Scientist: The target is small ribosomal subunit protein uS9 from the Patescibacteria group: MSATATTKKYIEAVGRRKTAIARVRITEGGNGFVVNERALAEYFPTESLQNTALEALTVTNQKGTFGVSAKVVGGGVSAQAEAIRHALARSLVKYDEELRKELKPVGFMKRDPRSVERKKFGLKKARRASQWSKR

The starting binder is a nanobody, numbered sequentially: EVQLVESGGRLVRTGGSLRLSCAASGFTFSTLTMGWFRQAPGKEREVVAAIFEGSGFTWHADFVKGRFTISRDNAKNTVYLQMNSLKPEDTAVYYCAAFRITSGGDLKEYWGQGTQVTVSS

Predicted starting complex, target first:
């Protein structure tokens, strides 16, 4: 019995820059970009930082395709935006391996294919029942 | 108000094992993201592992590949770092950190004093 069949599924990945760590969850068909419970523009005060956080979606022409939720800790704001970019790149490749062709040349992927292993992130279709909200 | 206290750091031989503990007070522990960081002399601080609030999703840096494991015990308000197959390169001061995301989206950080881990040849 699937009591959670109506809940949205997400794909998650982790990104890192210096001491910043970002966990990103993307949901196809979702909307919005939330960082630490705030809208992207509320969390990152400059357009440069906002663009950095979005960059993986921009280069793959995937803006508007996903709802994005990020939790980021550590580092400074610049490192946090880059950590989110890294996590988004990894999550997009989990979603569609063909996107690696667009992300690898611009340097948004790390050279460790096994560090994005699907089983480490537990990607399952029908069983994910996570809420984006926080406490 | 909030205090994090690391313990367990000591001298150990290459190949040995060590378990670090970080006890926290003043929090509902399960609502925090916790991390272990390290800093070797003359080097920048780097993240070793993290455990995220809520589901308890864990992450480990590539350089500790299967050797270190972060865990937590919410009843004891303690986060652990199990360190196996230690190498001289793991020699550093290890810091516990806690991160609280407020309802307004601000990030509050709390850091312990550090515990020295030394791995000899």
């Amino acid at each position: 019995m699937s009591a959670t069949a109506t809940t949205k599924k997400y794909i998650e990945a982790v990104g890192r820059r210096k001491t910043a760590i970002a966990r990103v969850r993307i949901t196809e068909g979702g909307n919005g970009f939330v960082v630490n419970e705030r809208a992207l523009a509320e969390y990152f005060p400059t357009e440069s930082l906002q663009n950095t956080a979005l960059e993986a979606l921009t280069v793959t022409n995937q803006k508007g395709t996903f709802g994005v939720s990020a939790k980021v800790v550590g580092g400074g704001v610049s490192a946090q935006a880059e950590a989110i970019r890294h996590a988004l790149a990894r999550s997009l490749v989990k979603y569609d391996e063909e996107l690696r062709k667009e992300l690898k040349p611009v340097g948004f992927m790390k050279r460790d294919p096994r560090s994005v292993e699907r089983k480490k992130f537990g990607l399952k279709k029908a069983r994910r029942a996570s809420q984006w909200s926080k406490r | 108000e909030v205090q994090l206290v690391e313990s367990g750091g000591r001298l150990v031989r290459t190949g040995g094992s060590l378990r670090l503990s970080c006890a926290a007070s003043g929090f509902t522990f399960s609502t925090l993201t916790m991390g272990w960081f390290r800093q070797a002399p003359g080097k920048e601080r780097e993240v070793v592992a993290a455990i995220f609030e809520g589901s308890g999703f864990t992450w480990h840096a590539d350089f500790v590949k299967g050797r270190f494991t972060i865990s937590r015990d919410n009843a004891k308000n303690t986060v652990y770092l199990q360190m196996n197959s230690l190498k001289p390169e793991d020699t550093a001061v290890y810091y516990c950190a806690a991160f609280r995301i407020t309802s307004g989206g601000d990030l509050k950080e709390y850091w312990g004093q550090g515990t020295q881990v030394t791995v000899s040849s």

Colleague: All structures and outcomes here are computed predictions, untested by experiment.

Scientist: In the binder's CDR1, Thr33 rests on target Val73. Is the T33F mutant's predicted binding stronger or weaker?

Colleague: Weaker. No reliable pose emerges, perhaps because a phenyl ring is too large for the space against Val73.

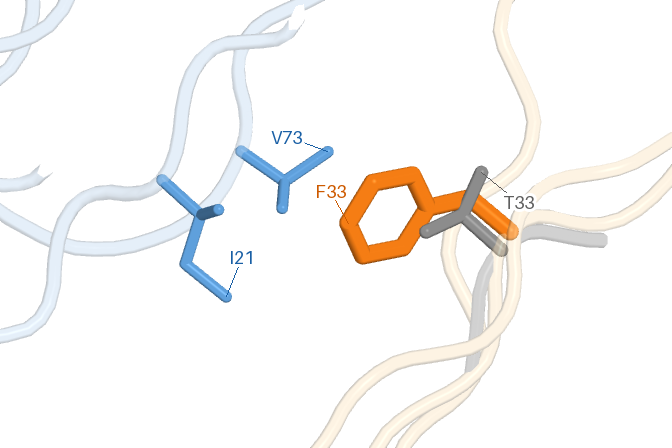
T33F beside target Ile21 and Val73, with the old side chain gray, the new orange and target residues blue. Only one of the repeated predictions is pictured each time, with dashes for its possible hydrogen bonds; some don't hold up in repeat predictions, and the text doesn't count them.

Scientist: In CDR2, Phe52 lies against target Ile21 and Arg23, while Glu53 salt-bridges target Lys71. Which way does F52S/E53Q move predicted binding?

Colleague: Sharply downward, with no dependable pose. Losing both ring and charge probably hurts, though their effects can't be separated.

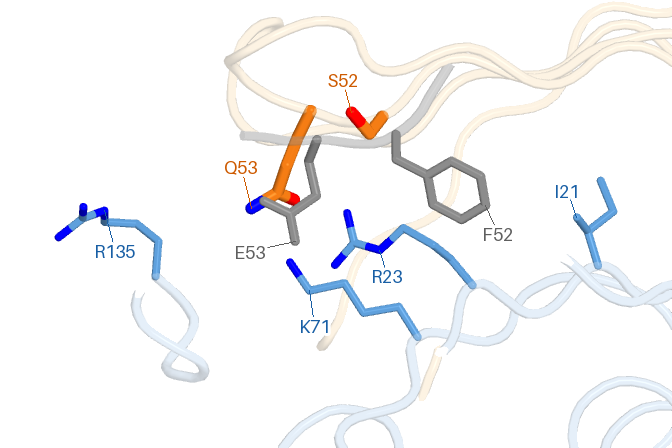
F52S/E53Q overlaid on the earlier pose, near target Ile21, Arg23 and Lys71.

Scientist: Glu109 in CDR3 grazes target Gly74. Is E109Q expected to enhance or reduce affinity?

Colleague: Neither, so the starting design remains the reference. Gln109 only brushes target Gly74 and Gly75, suggesting the negative charge matters little here.

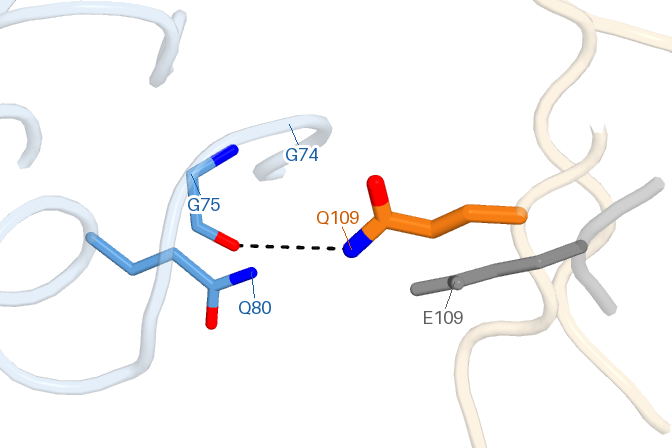
E109Q near target Gly74, Gly75 and Gln80.

Scientist: F99W/E109K changes that same glutamate and CDR3's Phe99, which covers target Val73 and Gly74. Would the modelled binder hold on more firmly?

Colleague: No, far less firmly, and its placement is uncertain. Tryptophan may crowd the interface, or lysine may suit this arginine-rich surface poorly.

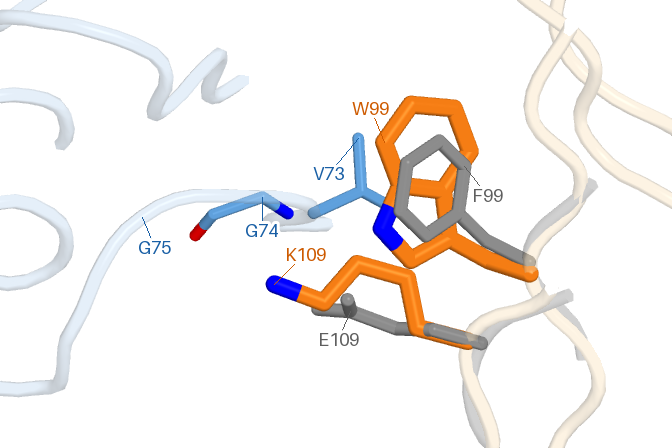
F99W/E109K overlaid on the earlier pose, with target Val73, Gly74 and Gly75.

Scientist: E53W replaces the binder glutamate paired with target Lys71. Is this mutant predicted to bind more tightly than the reference?

Colleague: No, much more weakly, without a convincing pose. A bulky, neutral ring cannot form the salt bridge, which may explain the loss.

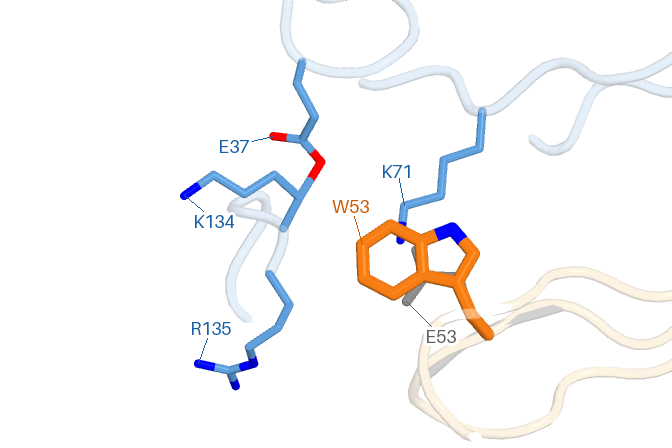
E53W overlaid on the earlier pose, near target Glu37 and Lys71.

Scientist: F52E/F99Y alters two binder rings, one on target Ile21 and Arg23, the other on Val73 and Gly74. Stronger or weaker predicted binding?

Colleague: Far weaker, with no settled pose. Glutamate would put charge against nonpolar Ile21, and tyrosine might bury an unpaired hydroxyl. Either could be responsible.

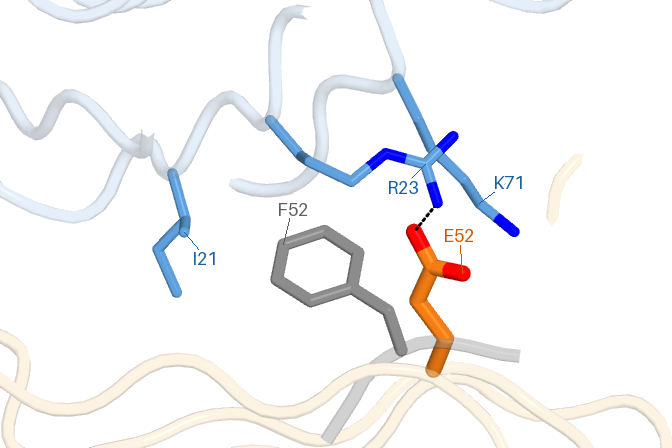
F52E beside target Ile21, Arg23 and Lys71.

Scientist: E53D/E109Q shortens the binder's acid at target Lys71 and neutralizes the one skimming Gly74. Which direction does predicted binding take?

Colleague: Upward, and this mutant becomes the reference. Asp53 salt-bridges target Arg23 instead, while Gln109 presses on target Gly74 and hydrogen-bonds to Gly75's backbone. Since E109Q alone makes little difference, the shorter acid probably matters, by itself or together with Gln109.

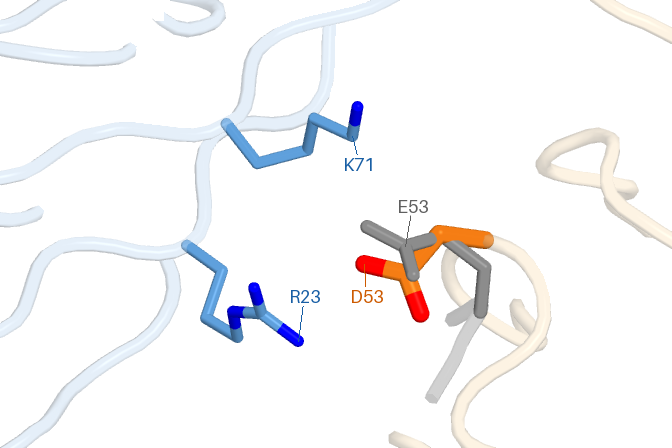
E53D with target Arg23 and Lys71.

Scientist: Binder Thr33 and Phe99 both meet target Val73, with Phe99 also on Gly74. Is T33L/F99M expected to enhance or reduce affinity?

Colleague: To reduce it greatly, leaving no trustworthy pose. Leucine may overfill position 33, as phenylalanine seems to, but methionine could contribute.

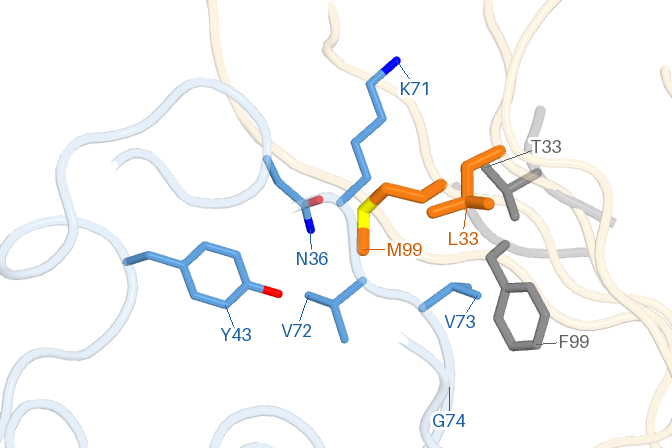
T33L/F99M near target Asn36, Tyr43, Val73 and Gly74.

Scientist: T33W/S103E replaces that threonine on target Val73, plus CDR3's Ser103, which has no lasting target contact. Would the predicted grip be firmer?

Colleague: No, much looser, and the pose is unresolved. Every enlargement of Thr33 so far accompanies a loss, suggesting limited room, although Glu103's effect isn't isolated.

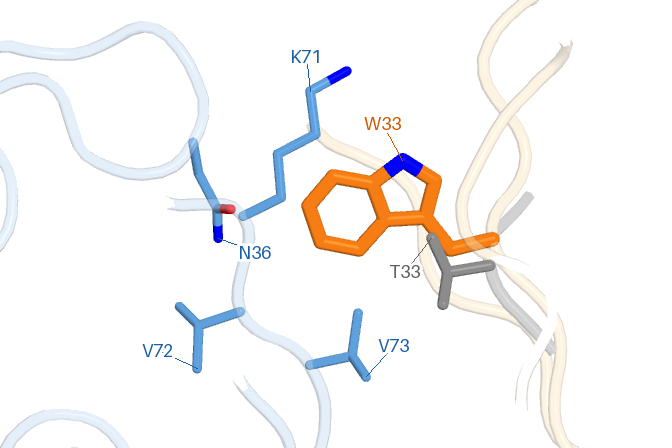
T33W near target Asn36, Lys71, Val72 and Val73.

Scientist: In CDR3, Phe99 sits on target Val73 and Gly74, while Lys108 has no regular partner. Is F99L/K108T predicted to bind more tightly than the reference?

Colleague: Yes, and both mutations carry forward. Leu99 lightly touches target Asn36, Tyr43, Val72 and Gln80, and Thr108 stays unengaged. The binder shifts, bringing its Phe37, Ala50 and Phe52 against target Gly74, Ile21 and Ala22, respectively. Its Ile101 leaves target Asn36, and its Leu107 leaves Val73. The smaller leucine may permit a better overall fit, but neither mutation is tested alone.

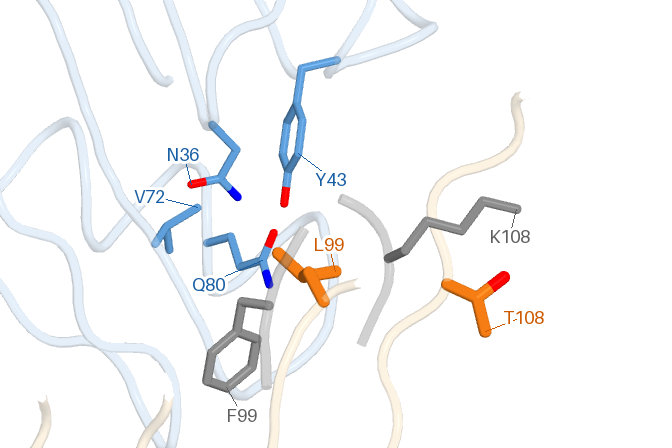
F99L/K108T with the old binder overlaid on the new pose, near target Asn36, Tyr43, Val72 and Gln80.

Scientist: Also in CDR3, Ala97 just reaches target Val73, and Gly105's backbone hydrogen-bonds to target Arg38. Is predicted binding stronger or weaker with A97L/G105W?

Colleague: Much weaker, with no credible pose. Both mutations add bulk, and losing glycine's flexibility may disrupt the loop shape that reaches Arg38.

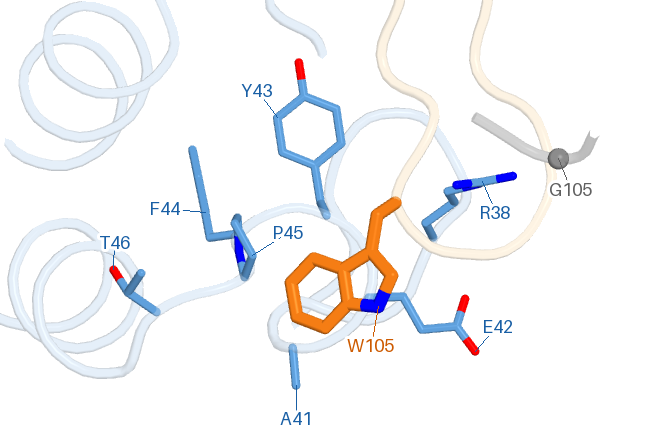
G105W overlaid on the earlier pose, near target Arg38, Glu42 and Tyr43.

Scientist: CDR2's Ala50 contacts target Ile21, and binder Gln109 hydrogen-bonds to the backbone of target Gly74 and Gly75. Where does A50H/Q109Y send predicted binding?

Colleague: Steeply downward, and the binder has no clear placement. Histidine may crowd Ile21, while tyrosine probably cannot reproduce the amide's hydrogen bonds.

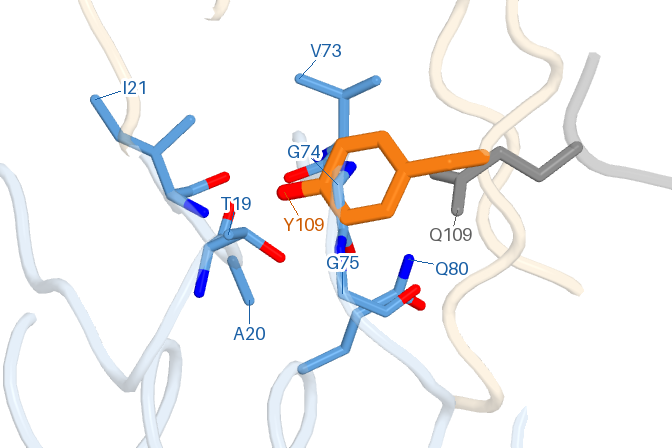
Q109Y overlaid on the earlier pose, near target Gly74, Gly75 and Gln80.

Scientist: CDR3's Leu107 now leans on target Arg38 and Tyr43. Is L107P expected to enhance or reduce affinity?

Colleague: To enhance it, giving a new reference. Pro107 keeps both contacts, binder Ile101 regains target Asn36, and binder Thr102 makes a backbone hydrogen bond to Arg38. Proline restricts the backbone, which may hold CDR3 in a suitable shape.

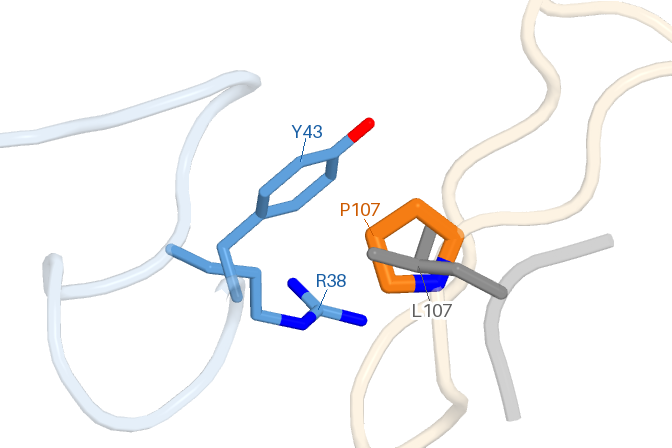
L107P with target Arg38 and Tyr43.

Scientist: Binder Phe52 now touches target Val14, Ile21, Ala22, Arg23 and Lys71, and Thr102 has that bond to Arg38. With F52W/T102S, would the modelled hold be firmer?

Colleague: No, far less firm. Trp52 loses Ala22 but hydrogen-bonds to Lys71's backbone, binder Asp53 gains a salt bridge to Lys71, and Ser102 loses Arg38. These mixed changes don't explain so large a drop.

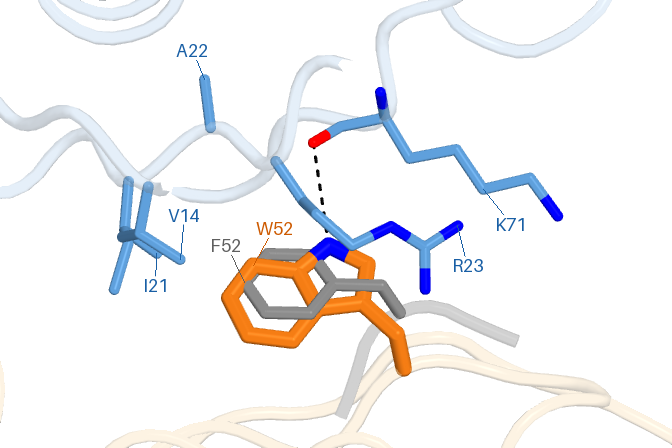
F52W among target Val14, Ile21, Ala22, Arg23 and Lys71.

Scientist: Neither CDR1's Ser30 nor CDR3's Arg100 consistently touches the target. Is S30R/R100V predicted to bind more tightly than the reference?

Colleague: Yes, and both are kept. Arg30 salt-bridges target Glu37, and binder Leu32 settles against Asn36 and Glu37. Val100 finds no stable partner, while binder Ile101 and Thr102 release Asn36 and Arg38, respectively. The new charge pair plausibly helps, though R100V could act indirectly.

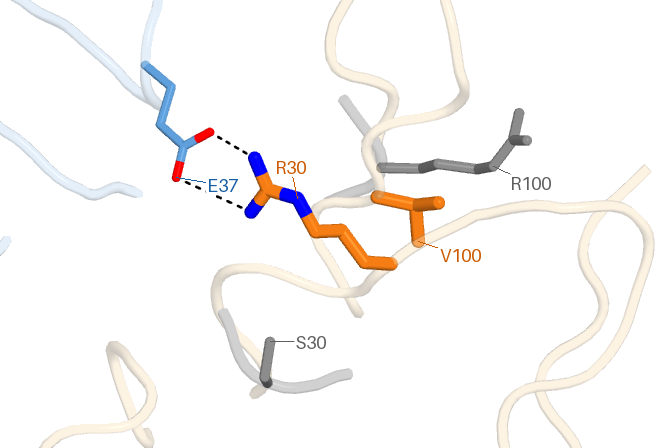
S30R/R100V with the old binder overlaid on the new pose, showing target Glu37.

Scientist: Which design comes out best overall?

Colleague: The one carrying S30R/E53D/F99L/R100V/L107P/K108T/E109Q. It is predicted to bind far better than the start, with a confidently modelled interface: EVQLVESGGRLVRTGGSLRLSCAASGFTFRTLTMGWFRQAPGKEREVVAAIFDGSGFTWHADFVKGRFTISRDNAKNTVYLQMNSLKPEDTAVYYCAALVITSGGDPTQYWGQGTQVTVSS

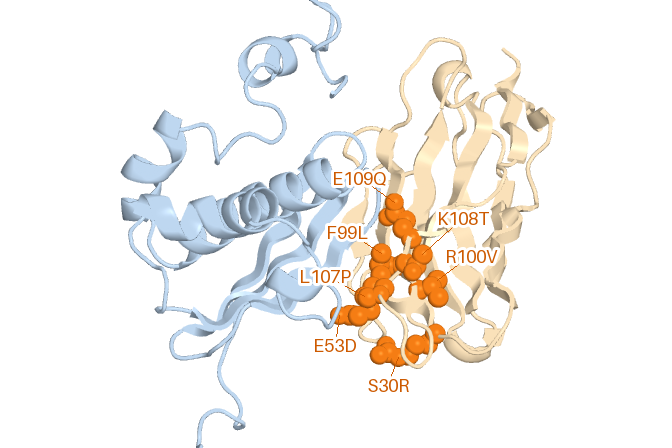
The final complex, with the target pale blue, the binder pale orange and mutated side chains as orange spheres.

Scientist: What does this target want from a binder?

Colleague: The predictions favor close nonpolar packing across its strands. Binder Phe52, Phe57 and Trp59 together cover target Val14, Ile21 and Arg23, while the small Thr33 and Ala50 fit against target Val73 and Ile21.

Around that core, they favor matched polar partners: a short acid at binder position 53 for target Arg23, arginine at 30 for Glu37, and glutamine at 109 for the backbone of Gly74 and Gly75. In CDR3, they favor leucine at 99 by target Asn36, glycine at 105 by Arg38, and proline at 107 against Arg38 and Tyr43.

They disfavor enlarging binder Thr33 or trading the acid at 53 for tryptophan. Replacing Phe52 or adding bulk at binder positions 50, 97, 99, 105 or 109 also looks risky, though that evidence, like the support for Arg30 and Leu99, comes from paired mutations.